# Tuning an antibody Fv against a MoaD/ThiS family protein

The target is a MoaD/ThiS family protein from Methanococcoides.

Target sequence: MSTTIKVKIFPDTPDGQAINVPDGSTYEDLLNVMDINQELVILLNDGKAVPIDDVVIEGTVTILKAISGG

Starting antibody Fv, numbered sequentially along each chain: VH: QVQLVQSGAEVKKPGASVKVSCKASGYTFTDYLMNWVRQAPGQGLEWMGWIFPEEDGTNYAQKVQGRVTMTADTSTSTAYMDLRSLRSDDTAVYYCARAPLKYYGGPPLALDVWGQGTTVTVSS VL: DIVMTQTPLSLSVTPGQPASISCKSSQSLLISDGYNILYWYLQKPGQPPQLLIYEASNRASGVPDRFSGSGSGTDFTLKISRVEAEDVGIYYCMQALAPMYTFGQGTKVEIK

Predicted starting complex, target first:
């Protein structure tokens, strides 16, 4: 079974897209599937920061590309 | 050119609330994090939280979680910090400070531009 | 929570002499890209803080080259090669490893 979420990435895809993840997937799993380095981003779910090891729940995930190697 | 201008000093009693404003100019307000940092008299800097105005996304320091609300009005490019249930140890200068995200100009996550500060005094 | 510890907390310097400030974090600030998410600020008397150093070693725009940052992982140093009168104030290190920011206690630098 799967959970459907909307994923927005700033600055890349600010309008967002629907993503299905298996039930029980973590935000770390989501980032890995999307080939995004977790150390370089801030994660929000419905406007609240979430730990990467939390289980994904329904809502809008916002990924802020915040950290840069100079 | 980039400026953050904060509202004026406030004197409050314990148990009251205060709302400090921070008006941004000279840059695209919705592309940067807005941070709030406070400094009690003779003390160091204490981070309170940030807002990402484009999404109303927030993250608060644990010490103030439950008493603070950070908001943004994108039509006026103004950030607000509302601190409730004030105590005497909330007496401080409150600063807003912006932080770039990657690719938006400036060093990412650095607090590169600061407001002038707003003194909030909580006394019985 | 990442704890940032500065030493010394106070420093009196003869003008023209060097100064060195240590900042230690309770966790590594080095990310897999090889960058350290560590920043230095100066708060001059009566002013808001200003950015000096970003990513441990890069000077912010307009910062004189007498300021330098170094270190990696958990141990970081800010050096002022020749202290001038306008360098008086309180120096803070800060970590920004997402999503939380934490400051050190500050180091007051004054002229003797």

All structures and binding effects described here are computed predictions, not laboratory measurements.

## CDR-L3 and the heavy-chain loops

Problem: Light Pro99, in CDR-L3, rests against target Ala49. What happens with P99Y?

Solution: The predicted effect is neutral, so the starting sequence remains the working design. Light Tyr99 keeps the contact, reaches target Ile42 and hydrogen-bonds to the backbone of target Val50. These additions may be offset by the loss of proline's rigidity.

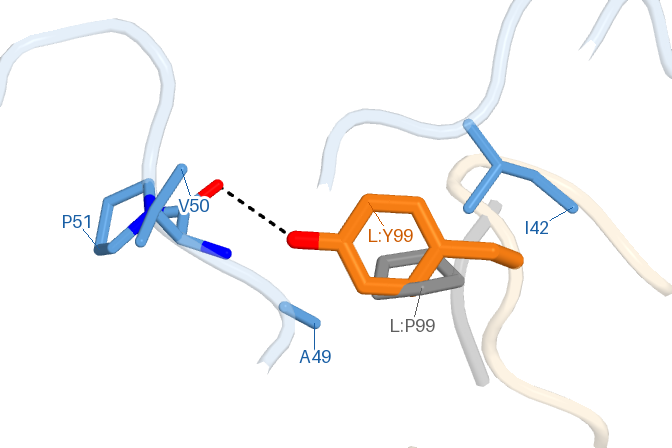
Light P99Y beside target Ile42, Ala49 and Val50, with the old side chain gray, the new one orange and target residues blue. Throughout, dashed lines are the polar contacts of just the one model drawn; the text follows the consensus of the predictions, so the two can differ.

Problem: Heavy Leu109, in CDR-H3, lies against target Ala66 and Ile67. How does the aromatic mutation L109F fare?

Solution: It comes out behind in the prediction, and leucine stays. The mutant cannot be placed reliably on the target, so its contacts are unknown. A rigid ring may fit this nonpolar spot less well than leucine does.

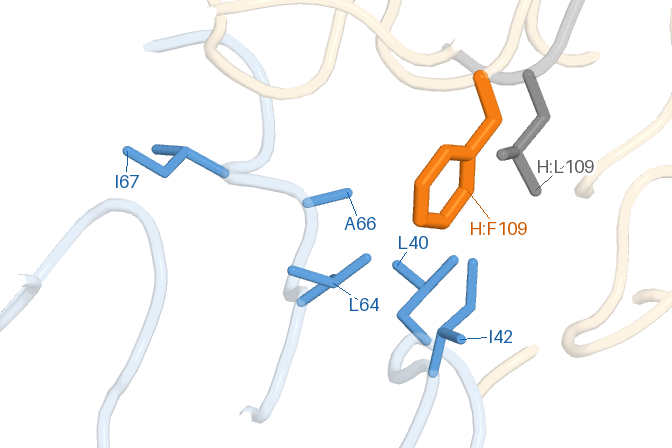
Heavy L109F with target Ile42, Ala66 and Ile67.

Problem: Heavy Gly57, in CDR-H2, only grazes target Leu44 and Gly47. What does adding a side chain with G57I do?

Solution: The mutant is inferior by the score and is dropped. Heavy Ile57 packs against target Leu44, Gly47 and Thr62, but neighboring heavy Thr58 loses its backbone hydrogen bond to target Gly47. Glycine probably permits a loop shape that a branched residue disturbs.

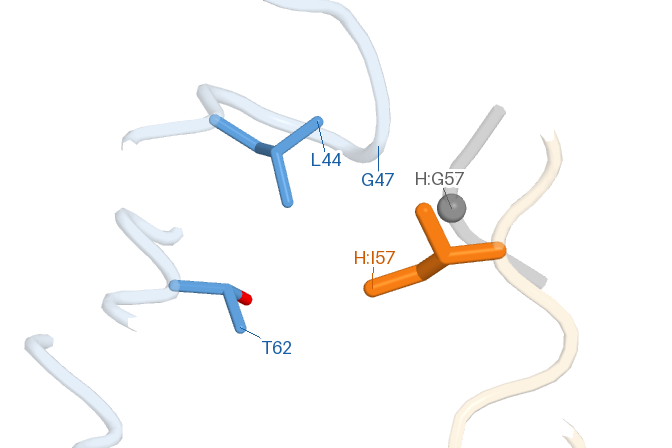
Heavy G57I beside target Leu44, Gly47 and Thr62.

Problem: Heavy Pro108, in CDR-H3, touches target Ser68. What follows from the long, charged side chain of P108K?

Solution: The prediction comes out about level, and proline is retained. Heavy Lys108 touches target Ala66 and hydrogen-bonds to target Ser68 and the Lys65 backbone. Elsewhere, heavy Leu101 gains target Phe10 and light Ile31 gains target Ile67. However, heavy Glu54 and Glu55 leave Phe10, and heavy Lys102 loses its backbone bond to Lys65. The gains and losses plausibly cancel.

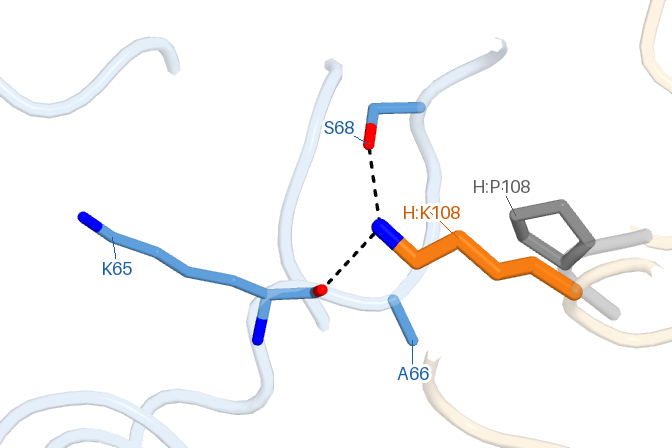
Heavy P108K with target Lys65, Ala66 and Ser68.

Problem: Back at heavy Leu109, what does L109K do to the contact with target Ala66 and Ile67?

Solution: The predicted effect is strongly negative, and the mutation is discarded. No dependable binding arrangement emerges. A likely cause is the cost of stripping water from a charged group to set it against nonpolar side chains.

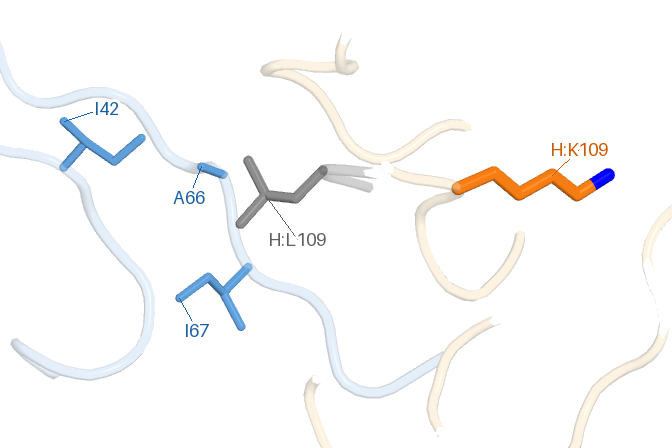
Heavy L109K, overlaid on the working design's pose, near target Ile42, Ala66 and Ile67.

## The target's strands and C-terminal tail

Problem: Heavy Phe52, in CDR-H2, packs against target Phe10 and Leu64. How does the smaller, still hydrophobic F52V compare?

Solution: Valine comes out behind in the prediction, so phenylalanine stays. The modelled complex is too uncertain to read, but valine may simply be too short to span both target residues.

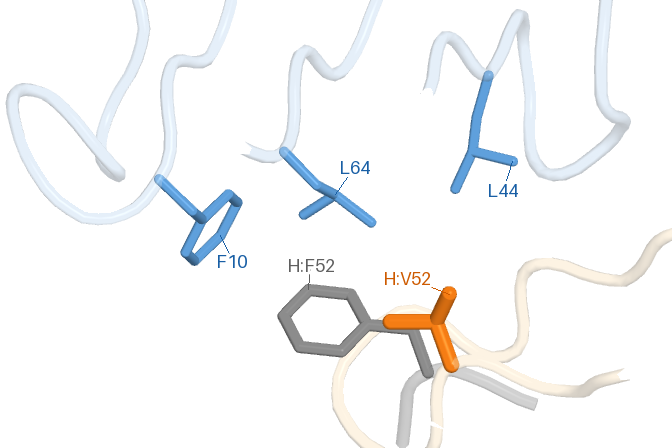
Heavy F52V with target Phe10, Leu44 and Leu64.

Problem: Nearby, heavy Trp50 covers target Ile42 and Leu44. What changes with the smaller ring of W50F?

Solution: The two are about equal by the score, and the working design keeps tryptophan. Heavy Phe50 holds Ile42 but loses Leu44, while heavy Thr58 gains a hydrogen bond to the backbone of target Gly47. A single aromatic ring appears sufficient here.

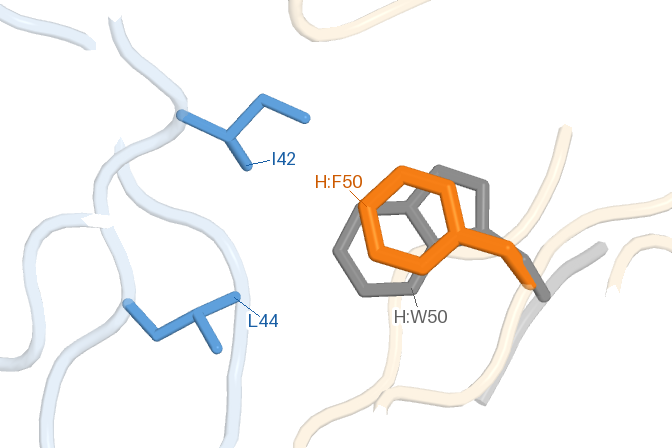
Heavy W50F beside target Ile42 and Leu44.

Problem: Heavy Lys102, in CDR-H3, bonds backbone to backbone with target Lys65 and touches target Ala66 and Ser68. What does removing its charge with K102L do?

Solution: The predicted effect is neutral, and the mutation is not kept. Heavy Leu102 preserves the backbone bond and lies along the target from Lys65 through Ser68. That bond needs no particular side chain, which may explain the tolerance, though the wider packing brings no clear benefit.

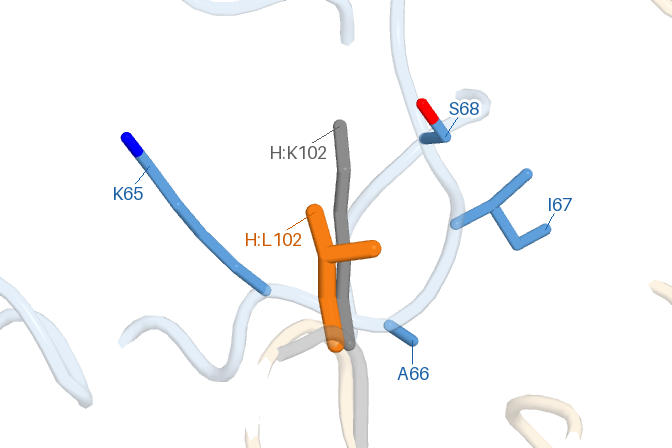
Heavy K102L alongside target Lys65, Ala66, Ile67 and Ser68.

Problem: Light Tyr35, in CDR-L1, leans on target Gly69. Does the larger ring of Y35W make a difference?

Solution: It comes out about even in the prediction, so tyrosine remains. Light Trp35 reaches target Gly70 as well as Gly69. These terminal glycines are probably mobile, so the extra reach alone may be worth little.

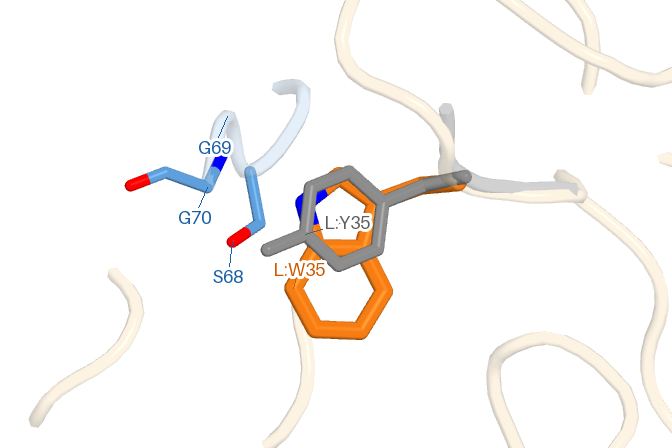
Light Y35W with target Ser68, Gly69 and Gly70.

Problem: F52R puts a positive charge where heavy Phe52 meets target Phe10 and Leu64. What is the result?

Solution: This mutant is far inferior by the score and is set aside. Its position on the target is unresolved. Arginine has ample length, but its charged tip presumably finds no partner on these hydrophobic residues.

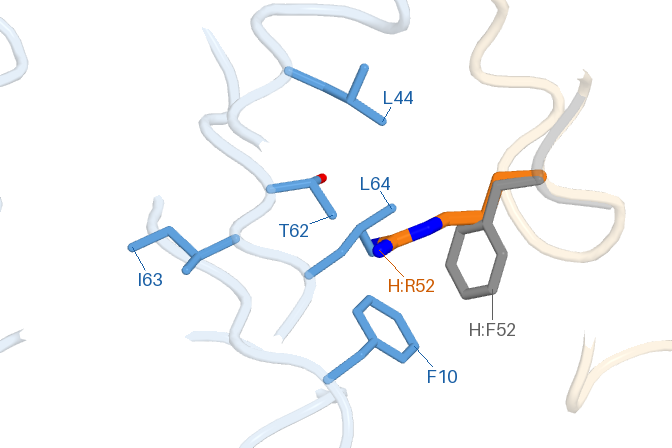
Heavy F52R, overlaid on the working design's pose, near target Phe10, Leu44 and Leu64.

Problem: Heavy Leu33, in CDR-H1, makes only glancing contact with target Ile42 and Leu64. What happens with the small, polar L33S?

Solution: The mutant comes out far behind in the prediction, and leucine stays. There is no trustworthy pose, and the faint original contacts do not explain so large a drop. Leucine might support neighboring binder side chains or shield the patch from water.

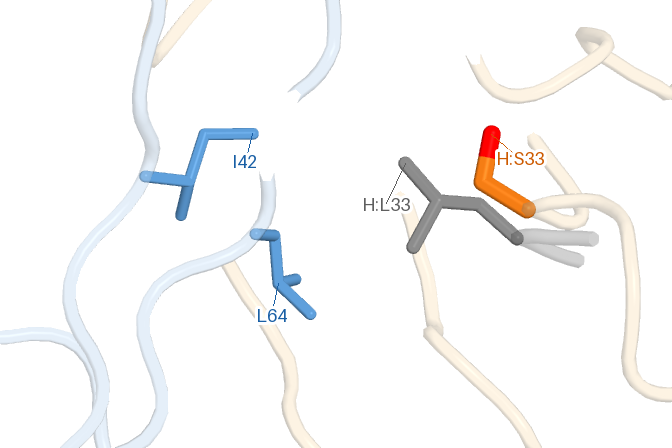
Heavy L33S with target Ile42 and Leu64.

Problem: Heavy Pro108 sits against target Ser68. How does the position respond to the aromatic P108F?

Solution: The predicted effect is negative, leaving proline in place. The new contacts cannot be assigned with confidence. Since lysine is tolerated here, the ring's rigid bulk is a likelier cause than the loss of proline itself.

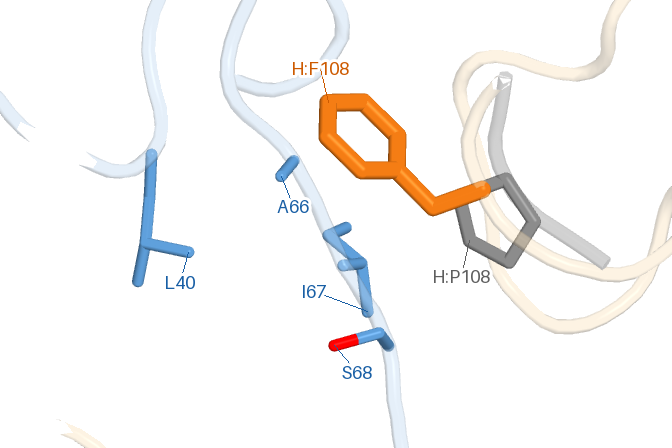
Heavy P108F near target Leu40, Ala66, Ile67 and Ser68.

Problem: F52I replaces the ring of heavy Phe52, which contacts target Phe10 and Leu64, with a branched chain one carbon larger than valine. How does it fare?

Solution: By the score it is far inferior, and phenylalanine again stays. No reliable complex is predicted. With valine, arginine and isoleucine all behind, the site seems to prefer a flat aromatic ring. Size alone cannot explain why isoleucine loses more than valine.

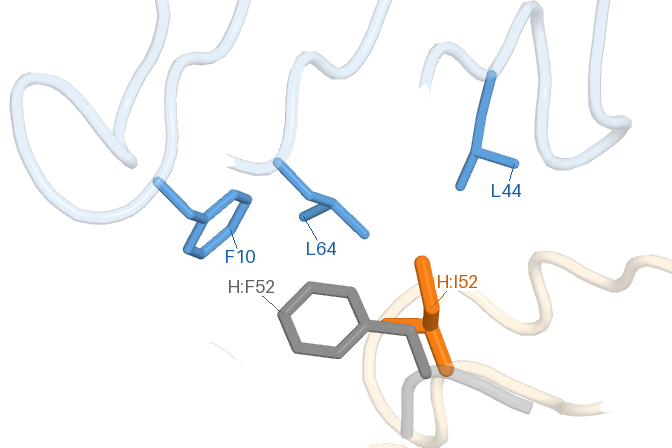
Heavy F52I with target Phe10, Leu44 and Leu64.

Problem: Heavy Leu101, in CDR-H3, nestles against target Leu64 and Ala66. What does L101R do?

Solution: Arginine comes out behind in the prediction and is not adopted. The pose is uncertain, but a positive charge may be poorly suited to nonpolar residues that flank the target's own positive Lys65.

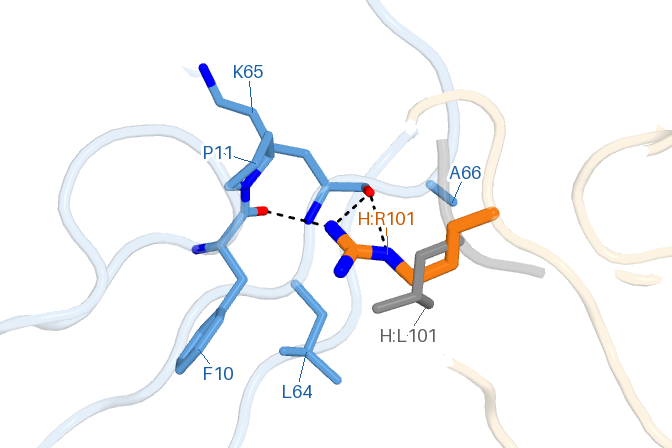
Heavy L101R near target Phe10, Leu64, Lys65 and Ala66.

## CDR-L1, CDR-H2 and CDR-H3

Problem: Light Ser32, in CDR-L1, hydrogen-bonds to target Asn37 and Glu39, with a backbone bond to Glu39 as well. What comes of the acidic S32D?

Solution: The predicted effect is neutral, and serine is kept. Light Asp32 retains only the backbone bond and brings its negative charge close to that of Glu39. Changes elsewhere may compensate: heavy Thr58 gains a backbone bond with target Ala49, while heavy Lys102 gains one with target Ala66 and touches target Ile67.

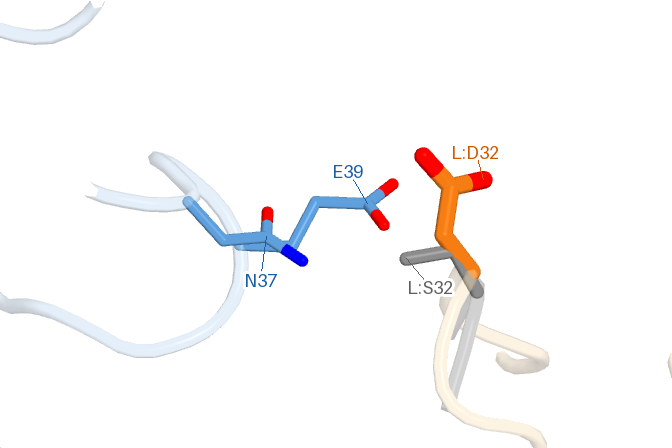
Light S32D beside target Asn37 and Glu39.

Problem: Heavy Trp50 spans target Ile42 and Leu44. What if W50M trades its rings for a flexible chain?

Solution: The mutant is inferior by the score, so tryptophan stays. Heavy Met50 touches only Ile42, although heavy Thr58 gains a backbone bond with target Ala49 and heavy Pro108 reaches target Ile67. Phenylalanine also gives up Leu44 without a penalty, so the missing aromatic ring is the more plausible cause.

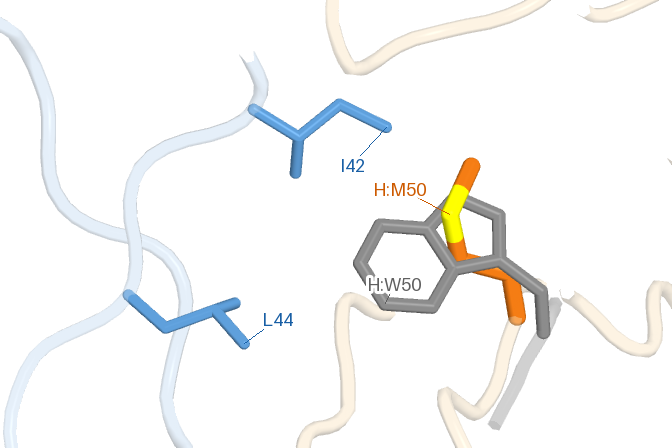
Heavy W50M beside target Ile42 and Leu44.

Problem: Light Asp33, in CDR-L1, lies against target Leu40. What does exchanging the acid for a ring with D33Y do?

Solution: It comes out ahead in the prediction and becomes the working design. Light Tyr33 packs against target Gly69 and Gly70. Heavy Lys102 gains a salt bridge with target Glu39 and a backbone bond with target Ala66, and heavy Thr58 gains a backbone bond with target Ala49.

In exchange, light Ile31 loses contact with target Glu39, and light Ser32 loses its hydrogen bond to target Asn37 and its backbone bond to Glu39. Glycines leave their backbone exposed to a flat ring, which may help, as may removing a negative charge from the neighborhood of Glu39.

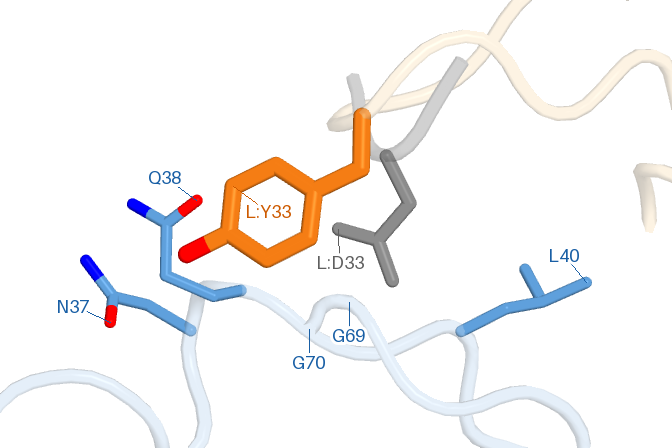
Light D33Y with target Asn37, Leu40, Gly69 and Gly70.

Problem: With light D33Y in place, heavy Lys102 forms a salt bridge with target Glu39, backbone bonds with target Lys65 and Ala66, and a hydrogen bond to target Ser68. It packs against the latter three, with its charge close to that of Lys65. What does K102Y do here?

Solution: The predicted effect is strongly positive, and the mutation joins the working design. Heavy Tyr102 keeps the backbone bond with Ala66 and lies along target Ala66, Ile67 and Ser68, giving up lysine's other polar bonds. Heavy Tyr103 gains target Phe10 and light Ile31 gains target Glu39 and Ile67, while light Ile37 loses target Leu40.

Relief of charge repulsion may contribute, but leucine also removes the charge and is neutral, which points to the ring's fit along the tail. That comparison is imperfect because the leucine mutant lacks light D33Y.

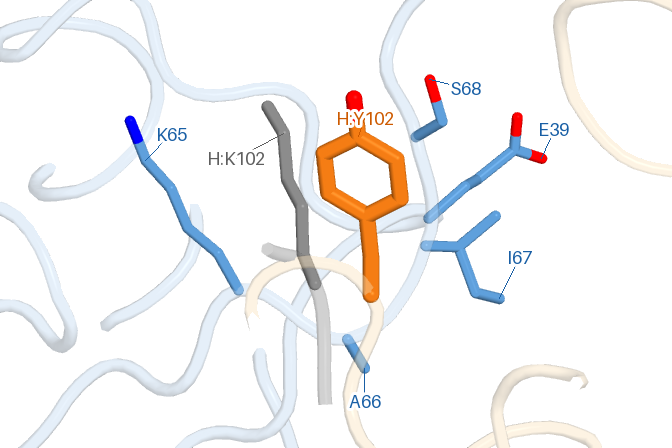
Heavy K102Y with target Glu39 and the stretch from Lys65 to Ser68.

## The whole interface

The best design carries light D33Y + heavy K102Y. It comes out far ahead of the start in the prediction, and its interface is modelled with moderate confidence.

Final sequence: VH: QVQLVQSGAEVKKPGASVKVSCKASGYTFTDYLMNWVRQAPGQGLEWMGWIFPEEDGTNYAQKVQGRVTMTADTSTSTAYMDLRSLRSDDTAVYYCARAPLYYYGGPPLALDVWGQGTTVTVSS VL: DIVMTQTPLSLSVTPGQPASISCKSSQSLLISYGYNILYWYLQKPGQPPQLLIYEASNRASGVPDRFSGSGSGTDFTLKISRVEAEDVGIYYCMQALAPMYTFGQGTKVEIK

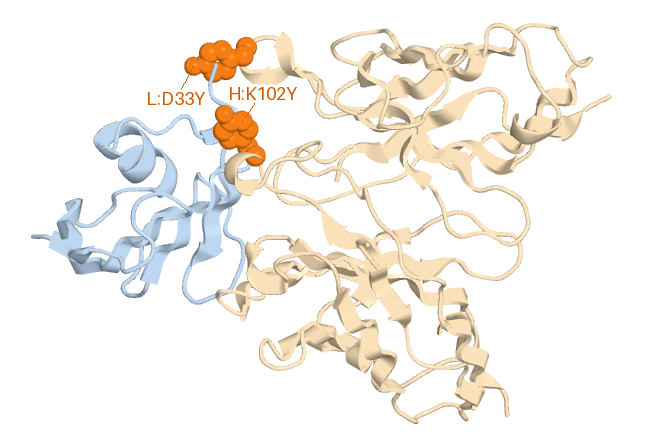
The final complex, with the target pale blue, the binder pale orange, and the side chains of light D33Y + heavy K102Y as orange spheres.

On the target's strands, the predictions favor aromatic cover. Heavy Phe52 over target Phe10 and Leu64 is preferred to every replacement tried, and heavy position 50 takes tryptophan or phenylalanine against target Ile42. Leucine is favored at heavy 33, near target Ile42 and Leu64, and at heavy 101 and 109, around target Ala66. Beside this hydrophobic core, the modelled complex keeps a salt bridge from heavy Glu55 to target Lys8, plus backbone bonds from heavy Thr58 to target Gly47 and Ala49.

Along the target's tail, from Ala66 to Gly70, the predictions favor tyrosines in place of the charged residues at heavy 102 and light 33.

They disfavor positive charge at heavy 52, 101 and 109, nonaromatic replacements at heavy 50 and 52, serine at heavy 33, isoleucine in place of heavy Gly57, and phenylalanine at heavy 108 or 109. Added contacts alone often leave predicted binding unchanged, so the favored approach is to preserve the hydrophobic core and place rings where they can lie along the tail.